# Reshaping a minibinder interface for TusB

The target is the sulfurtransferase complex subunit TusB.

Target sequence: MLHTVNKSVFERNSLQSCLNTIDDSSVILLIEDGVISAAKNTKSSLLADLAAEGRVFALQGDVEARGISSKVADNIKLVDYEGFVDLVVEHGTAVSWV

Starting binder sequence: SRLKRRIRRVMKRILRRAMRGSRSILRLTLRLLARLFNEIMESEEEYSEEEIIERFMRLFEEHGGDADFFANLQ

Predicted starting complex, target first:
């Protein structure tokens, strides 16, 4: 299952709520302001275990728009819009966490 | 599967069209593409590319979008 998170840990607890719900086969895509949680020096340690498993993605356009490309943790994968479609098709149901 | 490949292809076409539009068109499109995929995969029906596009355009209009933006895909 694909989960999308569009708010940072500094704005909402949506990421924590997603982590409390996520199962072992699911992946997370950070979009919009949610990509801020991918930066190395944030409170994004909540993602560390999932990122180590290759289960955390961030939308490349949103990362670039916020000027944080160099700050994205090494084990978080950047995807473009076509990569978004691939994630939806591969993982099925998308759950939006706002 | 053959249906999954068809859906993937159509979704990418829709998204490439949406990228030429406003930010609001793109954001709505991204949200609705995931819903479209789930609806099609949960049905027991086969969908042609034209039927997938028509279903998306209906969803887009239902959520306040102007479906004429996507009419060229048909």
């Amino acid at each position: 299952m694909l989960h999308t998170v569009n708010k940072s840990v500094f704005e909402r607890n949506s990421l924590q709520s997603c982590l409390n719900t996520i199962d072992d086969s699911s992946v997370i895509l950070l979009i919009e302001d949610g990509v801020i949680s991918a930066a190395k020096n944030t409170k994004s340690s909540l993602l560390a275990d999932l990122a180590a498993e290759g289960r955390v993605f961030a939308l490349q356009g949103d990362v670039e728009a916020r000027g944080i490309s160099s700050k994205v943790a090494d084990n978080i994968k950047l995807v473009d819009y076509e990569g978004f479609v691939d994630l939806v098709v591969e993982h099925g149901t998308a759950v939006s966490w706002v | 599967s053959r249906l999954k490949r068809r859906i993937r292809r159509v979704m990418k076409r829709i998204l490439r069209r949406a990228m030429r539009g406003s930010r609001s068109i793109l954001r709505l499109t991204l949200r609705l593409l995931a819903r479209l995929f789930n609806e099609i995969m949960e049905s027991e029906e086969e969908y042609s590319e034209e039927e997938i596009i028509e279903r998306f355009m209906r969803l887009f209009e239902e959520h306040g979008g102007d479906a004429d933006f996507f009419a060229n895909l048909q």

All structures and binding effects described here are computed predictions, not laboratory measurements.

## Candidate 1

In silico, the M11L + K12Q + M19V + L26D variant's affinity falls far below that of the starting design, which is retained. In the original binder's first helix, M11 packs against target V85 and V88, while K12 lies against target E82 and V85 and forms a salt bridge with D86. Binder M19 and, from the second helix, L26 both rest on target Y81.

The variant has no reliable bound structure. Removing a positive charge near acidic residues and placing a carboxylate beside an aromatic ring are plausible costs, but the four changes cannot be separated.

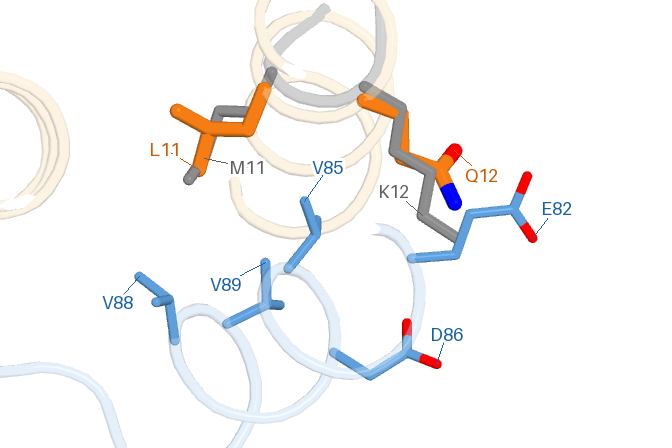
K12Q and M11L near target E82, V85, D86 and V88, with old side chains gray, new ones orange and target residues blue. In every panel, a dashed line is a polar contact in that particular model; the text follows the consensus of the predictions, so the two can differ.

## Candidate 2

The A34M variant is predicted to associate with the target more readily than the starting design, and becomes the best design so far. Alanine, in the binder's second helix, contacts only target V88. Methionine instead reaches target F84 and the strand residues T4 and A94. Its long, flexible, nonpolar side chain probably fills space that a methyl group leaves empty, enough to outweigh a new close approach between the like charges of binder R27 and target R66.

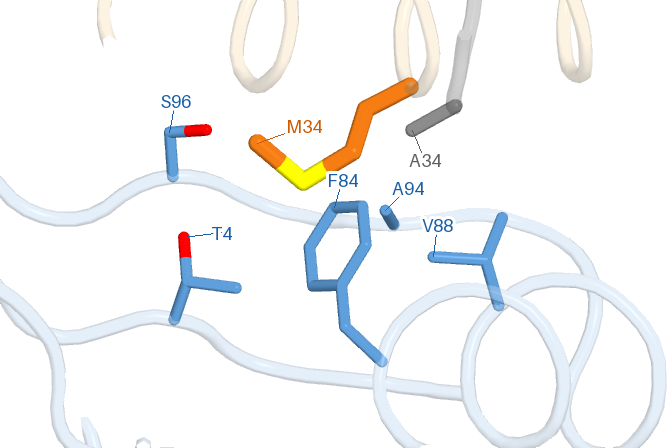
A34M with target T4, F84, V88 and A94.

## Candidate 3

As a variant of the best design so far, M41R is a weaker predicted binder and is set aside. Binder M41, late in the second helix, has no lasting contact with the target, and arginine only grazes the target loop at G92 and T93. The new charge gains no partner, though these sparse contacts do not really explain the decline.

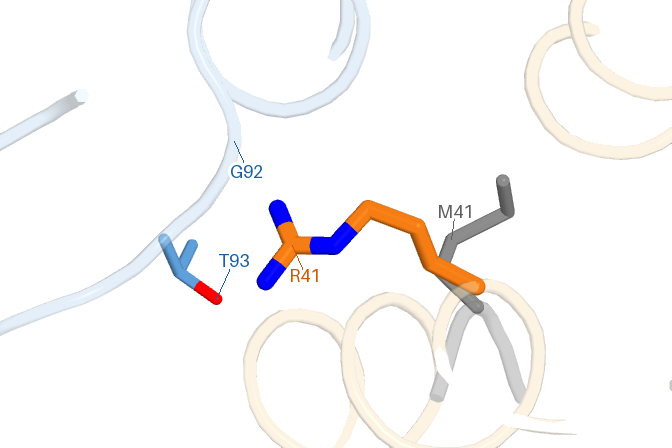
M41R beside target G92 and T93.

## Candidate 4

Predicted binding with L15I + M41R improves, and both changes are carried forward. In the binder's first helix, L15 packs on target Y81 alone, whereas the beta-branched I15 contacts V85 as well. Binder R41 still just brushes the target loop. Elsewhere, binder R16 settles against target E82, and binder R27 forms a salt bridge with target D62.

Because M41R alone was unfavorable on the same background, the gain probably comes from isoleucine's fit against the target helix, either independently or in concert with R41.

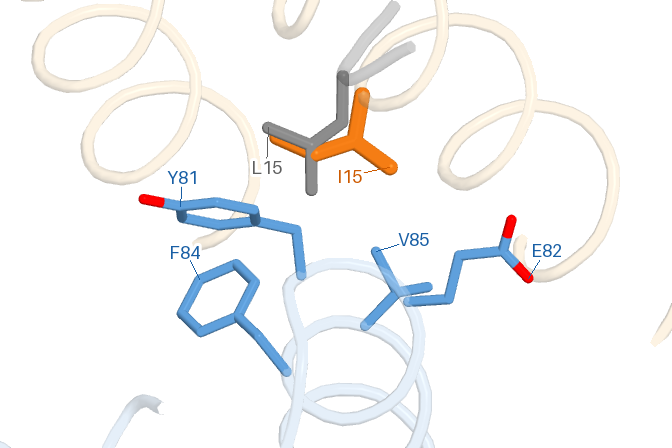
L15I with target Y81, E82, F84 and V85.

## Candidate 5

When introduced into this binder, R8L + R16Q + L26M + R41M severely impairs predicted binding and is rejected. In the first helix, L8 packs on target V85 and V89 but cannot replace arginine's salt bridges to D86 and E90. Binder Q16 offers target E82 a hydrogen bond in place of a salt bridge and packing. Binder M26 stays on target Y81, and M41 loses touch with the target.

Binder M11, M19 and R27 also lose contacts with target V88, Y81 and D62, respectively. Poorer charge pairing with the acidic target helix is a likely cause, although no change is tested alone.

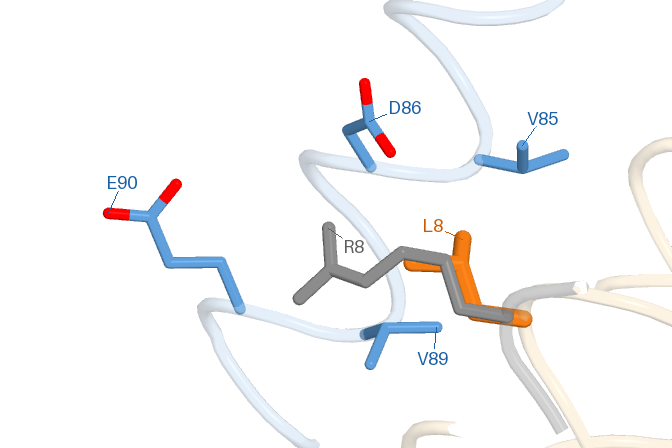
R8L with target V85, D86, V89 and E90.

## Candidate 6

The result for L33I is neutral in the predictions, so leucine stays. In the binder's second helix, L33 skims target V85, while isoleucine packs on F84. Meanwhile, binder M11 loses contact with target V88. One hydrophobic contact seems to be traded for another.

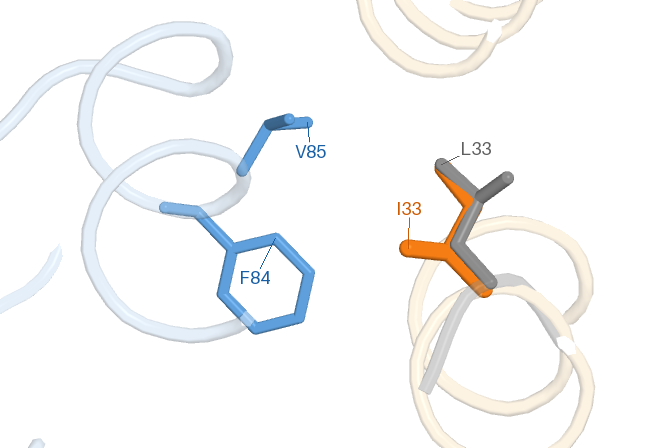
L33I beside target F84 and V85.

## Candidate 7

In silico, the L26Y variant's affinity declines relative to the best design so far, and the change is dropped. Like leucine, tyrosine at this second-helix position packs on target Y81, and it adds a hydrogen bond to that residue. The contacts alone do not explain the loss. The larger ring may fit awkwardly, or the bond may not repay the cost of stripping water from polar groups.

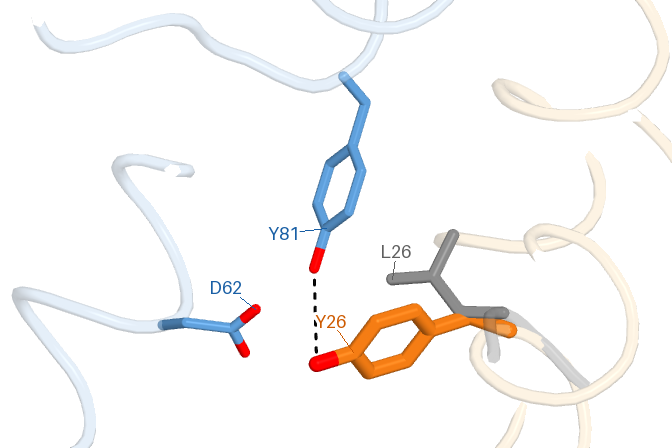
L26Y with target D62 and Y81.

## Candidate 8

The L33Y variant is expected to associate far less readily than the best design so far and is discarded. Where binder L33 made only glancing contact with target V85, tyrosine presses against F84, V85 and V88 and hydrogen-bonds to the V85 backbone. However, binder M11 loses its packing on target V88, as does binder R16 on target E82.

Since isoleucine is tolerated here, the ring may be too bulky and disturb how the first helix sits. More contacts at one position need not make a better interface.

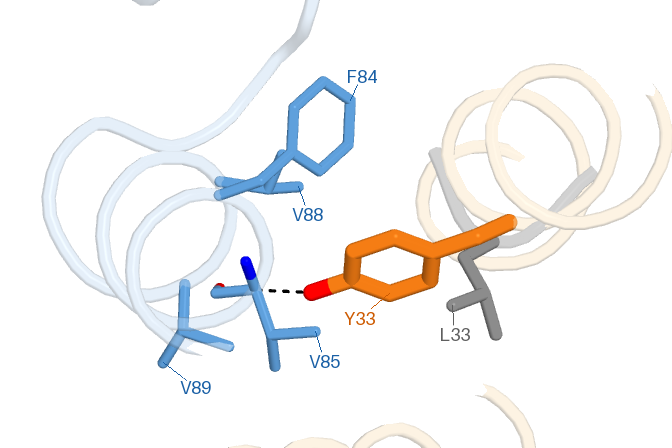
L33Y with target F84, V85, V88 and V89.

## Candidate 9

As a variant of the best design so far, L26W + F37L is a much weaker predicted binder and is not kept. Both positions lie in the binder's second helix, where L26 contacts target Y81 and F37 covers target V88, V89 and G92. The variant cannot be placed on the target with confidence. Crowding by tryptophan would agree with the L26Y result, but F37L may also contribute.

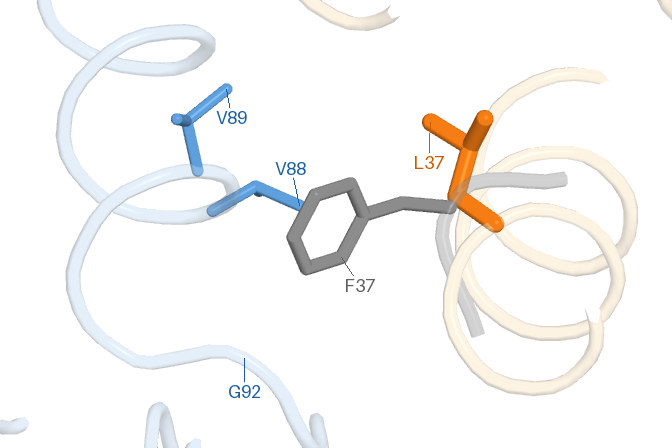
F37L near target V88, V89 and G92.

## Candidate 10

Predicted binding with R16Q + L26F + M34F + F37R worsens sharply, and none of these changes is adopted. Glutamine removes the charge that pairs binder R16 with target E82. Rigid rings replace binder L26, on target Y81, and M34, on target F84 and A94. Binder position 37 gains a charge opposite the nonpolar target V88 and V89. Any of these could hurt, and no dependable bound model emerges to distinguish them.

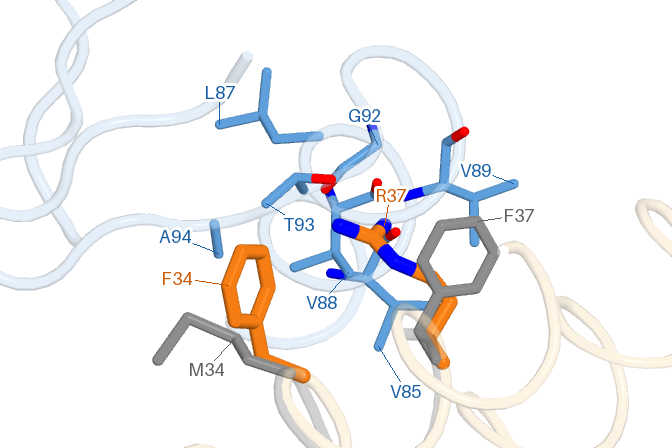
M34F and F37R laid onto the earlier design's pose, near target V88, V89, T93 and A94.

## Candidate 11

When introduced into this binder, K12D + F37Y greatly weakens predicted binding and is rejected. The binding mode becomes uncertain. Binder K12 had a salt bridge to target D86 and lay against E82, so aspartate would be expected to repel both. The hydroxyl added at binder position 37, near target V88, V89 and G92, may impose its own cost.

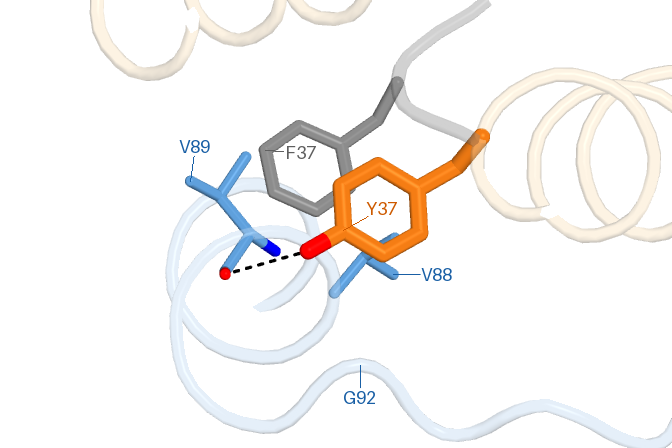
F37Y near target V88, V89 and G92.

## Candidate 12

The result for K4E + L30M + L33I + E44G is a predicted improvement, and all four changes enter the best design so far. In the binder's second helix, M30 keeps leucine's contacts with target Y81 and F84 and extends to L59 on a strand. Binder I33 again moves from the edge of target V85 onto F84. In the first helix, E4 packs on target V89 as lysine did, while binder loop position 44 stays off the target. Binder M11 loses target V88, and binder R27 loses its bridge to target D62.

Methionine's longer reach is an attractive explanation, especially as L33I alone was neutral, but the gain belongs to the set.

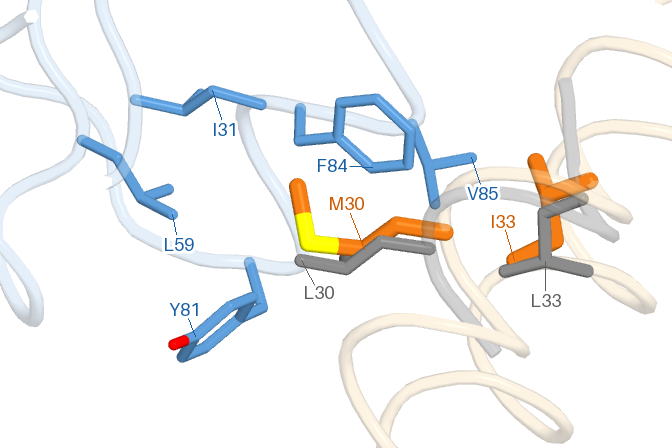
L30M and L33I with target L59, Y81, F84 and V85.

## Candidate 13

In silico, the R41H variant's affinity is on par with the best design so far, so arginine remains. By now, binder R41 packs on target G92 and hydrogen-bonds to T93. The shorter histidine makes no persistent contact, which suggests that these loop interactions contribute little on this background.

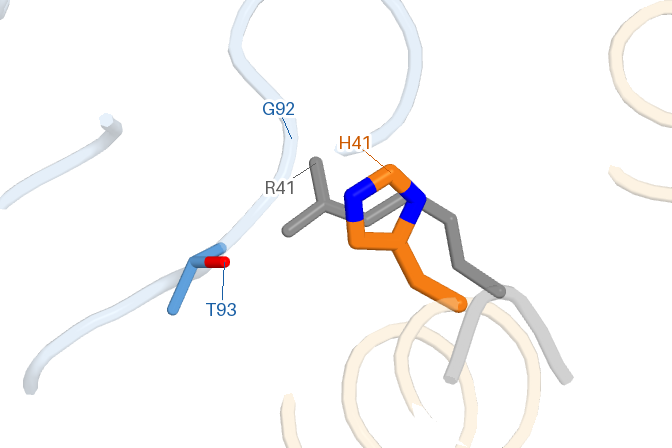
R41H beside target G92 and T93.

## Candidate 14

The M30K variant is predicted to associate less readily than the best design so far, and methionine is kept. Lysine at this binder position contacts the same target residues, L59, Y81 and F84. With similar reach, the likely difference is chemical: lysine brings a charge into a hydrophobic patch without gaining a salt bridge.

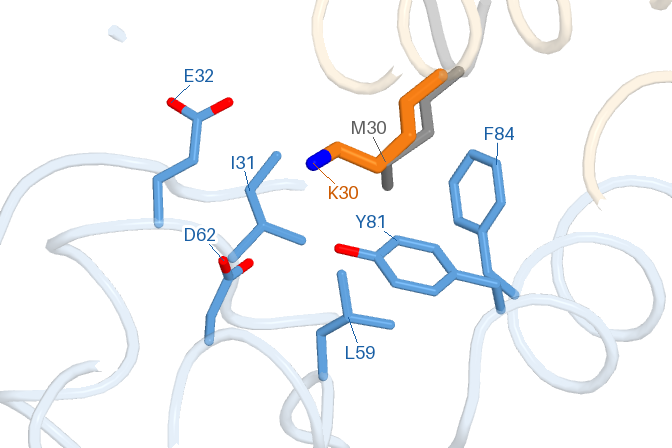
M30K with target E32, L59, D62, Y81 and F84.

## Candidate 15

As a variant of the best design so far, F37S is a stronger predicted binder and is carried forward. The binder gives up phenylalanine's packing on target V88, V89 and G92, and serine only lightly touches V88. One helical turn away, binder R41 gains a hydrogen bond to the backbone of target V89.

Removing the ring may let R41 approach the end of the target helix. The earlier leucine, arginine and tyrosine substitutions at position 37 all came with other changes, so they never established that phenylalanine was needed.

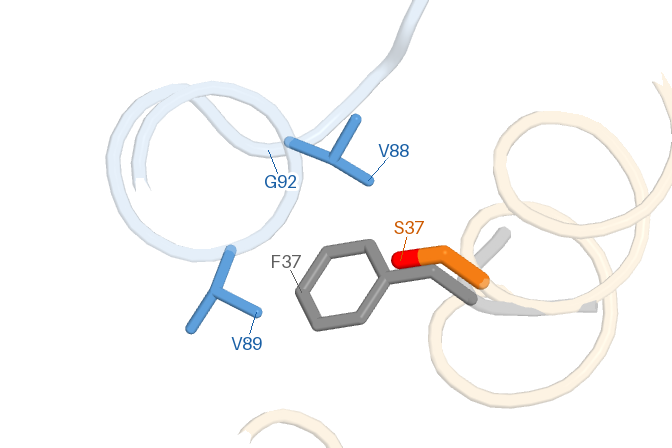
F37S with target V88, V89 and G92.

## Candidate 16

Predicted binding with L36V holds about steady, and the change is not adopted. Neither side chain at this position in the binder's second helix engages the target, consistent with the neutral result. A salt bridge between binder R23 and target D62 disappears without evident cost.

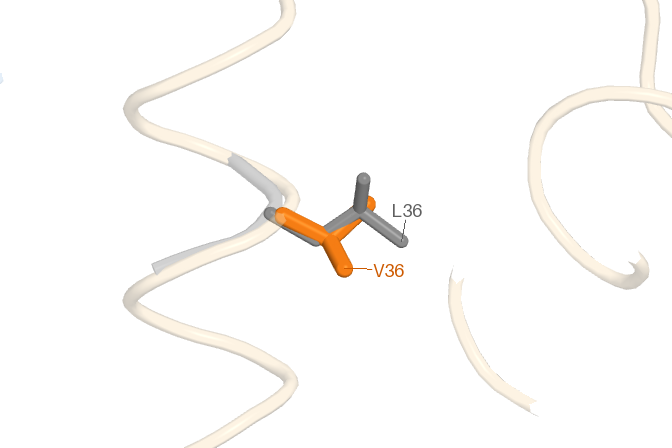
L36V, with no target residue close enough to be drawn.

## Candidate 17

When introduced into this binder, K12Y + I15R + R16E + S37G strongly impairs predicted binding and is discarded. No trustworthy docked arrangement is found. In the binder, Y12 forfeits the salt bridge to target D86, R15 puts a charge where isoleucine packed on target Y81 and V85, and E16 would face the like charge of target E82. Glycine at binder position 37, near target V88, may also loosen the second helix. The individual costs remain unresolved.

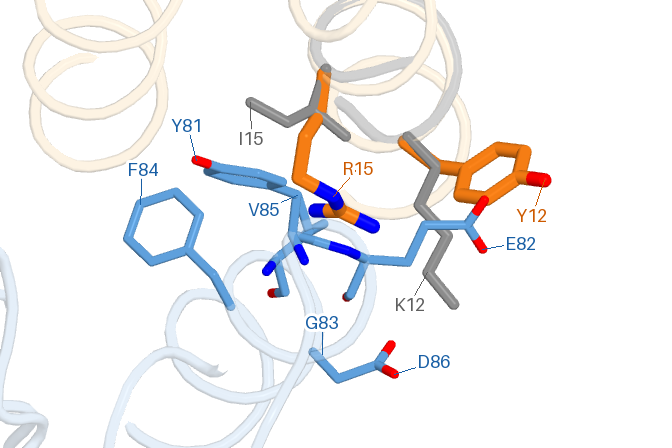
K12Y and I15R laid onto the earlier design's pose, near target Y81, E82, V85 and D86.

## Candidate 18

The result for I7L + G21L is essentially no change in predicted binding, and neither is kept. Position 7, in the binder's first helix, just grazes target V89 with either side chain, and binder loop position 21 stays clear of the target. Binder I33 picks up packing on target V88 without apparent benefit.

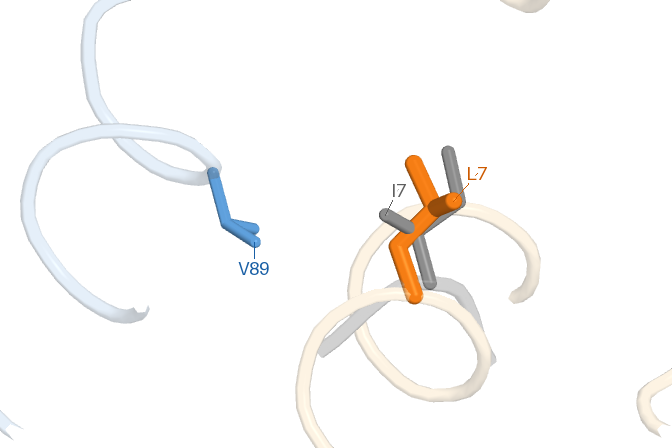
I7L beside target V89.

## The resulting design

The best design overall is candidate 15, which carries K4E + L15I + L30M + L33I + A34M + F37S + M41R + E44G. Its predicted binding is far better than that of the starting design, and its interface is modelled with confidence.

Final binder sequence: SRLERRIRRVMKRIIRRAMRGSRSILRLTMRLIMRLSNEIRESGEEYSEEEIIERFMRLFEEHGGDADFFANLQ

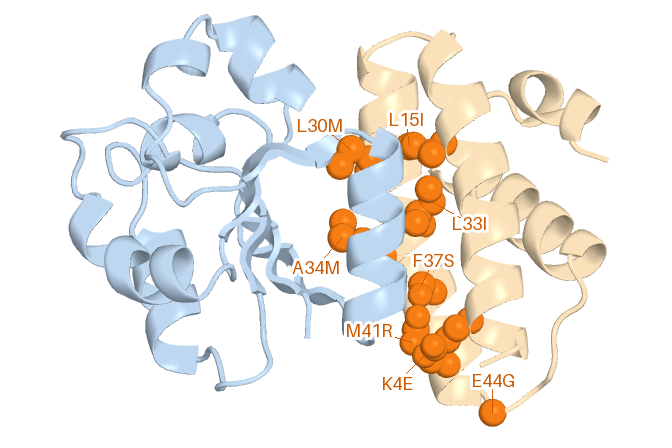
The whole final complex, with the target pale blue, the binder pale orange and side chains that differ from the start as orange spheres.

## What this target wants from a binder

The predictions favor nonpolar, non-aromatic side chains against the target helix that bears Y81, F84 and V85. Binder M11, I15, M19, L26 and I33 cover this surface, while flexible M30 and M34 reach beyond it to target L59, T4 and A94. Methionine at 34 is supported by an isolated change, whereas the evidence for I15 and M30 comes from combinations.

The models also favor positive charge along the binder's first helix, with R8 pairing with target D86 and E90, K12 with D86, and R16 with E82. Every candidate that removed one of these charges fared much worse, though always alongside other changes. Binder R23 and R27 pair with target D62 and E32, but the bridges to D62 appear dispensable.

Near the end of the target helix, the predictions prefer a small serine to phenylalanine at binder position 37. Binder R41 then bonds to the backbone of target V89, and N38 to that of target A94, although the value of R41 seems to depend on its surroundings.

The predictions argue against bulky rings at binder positions 26 and 33, a charge at 30 and, less directly, acidic residues at 12 or 16. The changes tried at binder positions 7, 21 and 36, which make little or no contact, offer no predicted gain.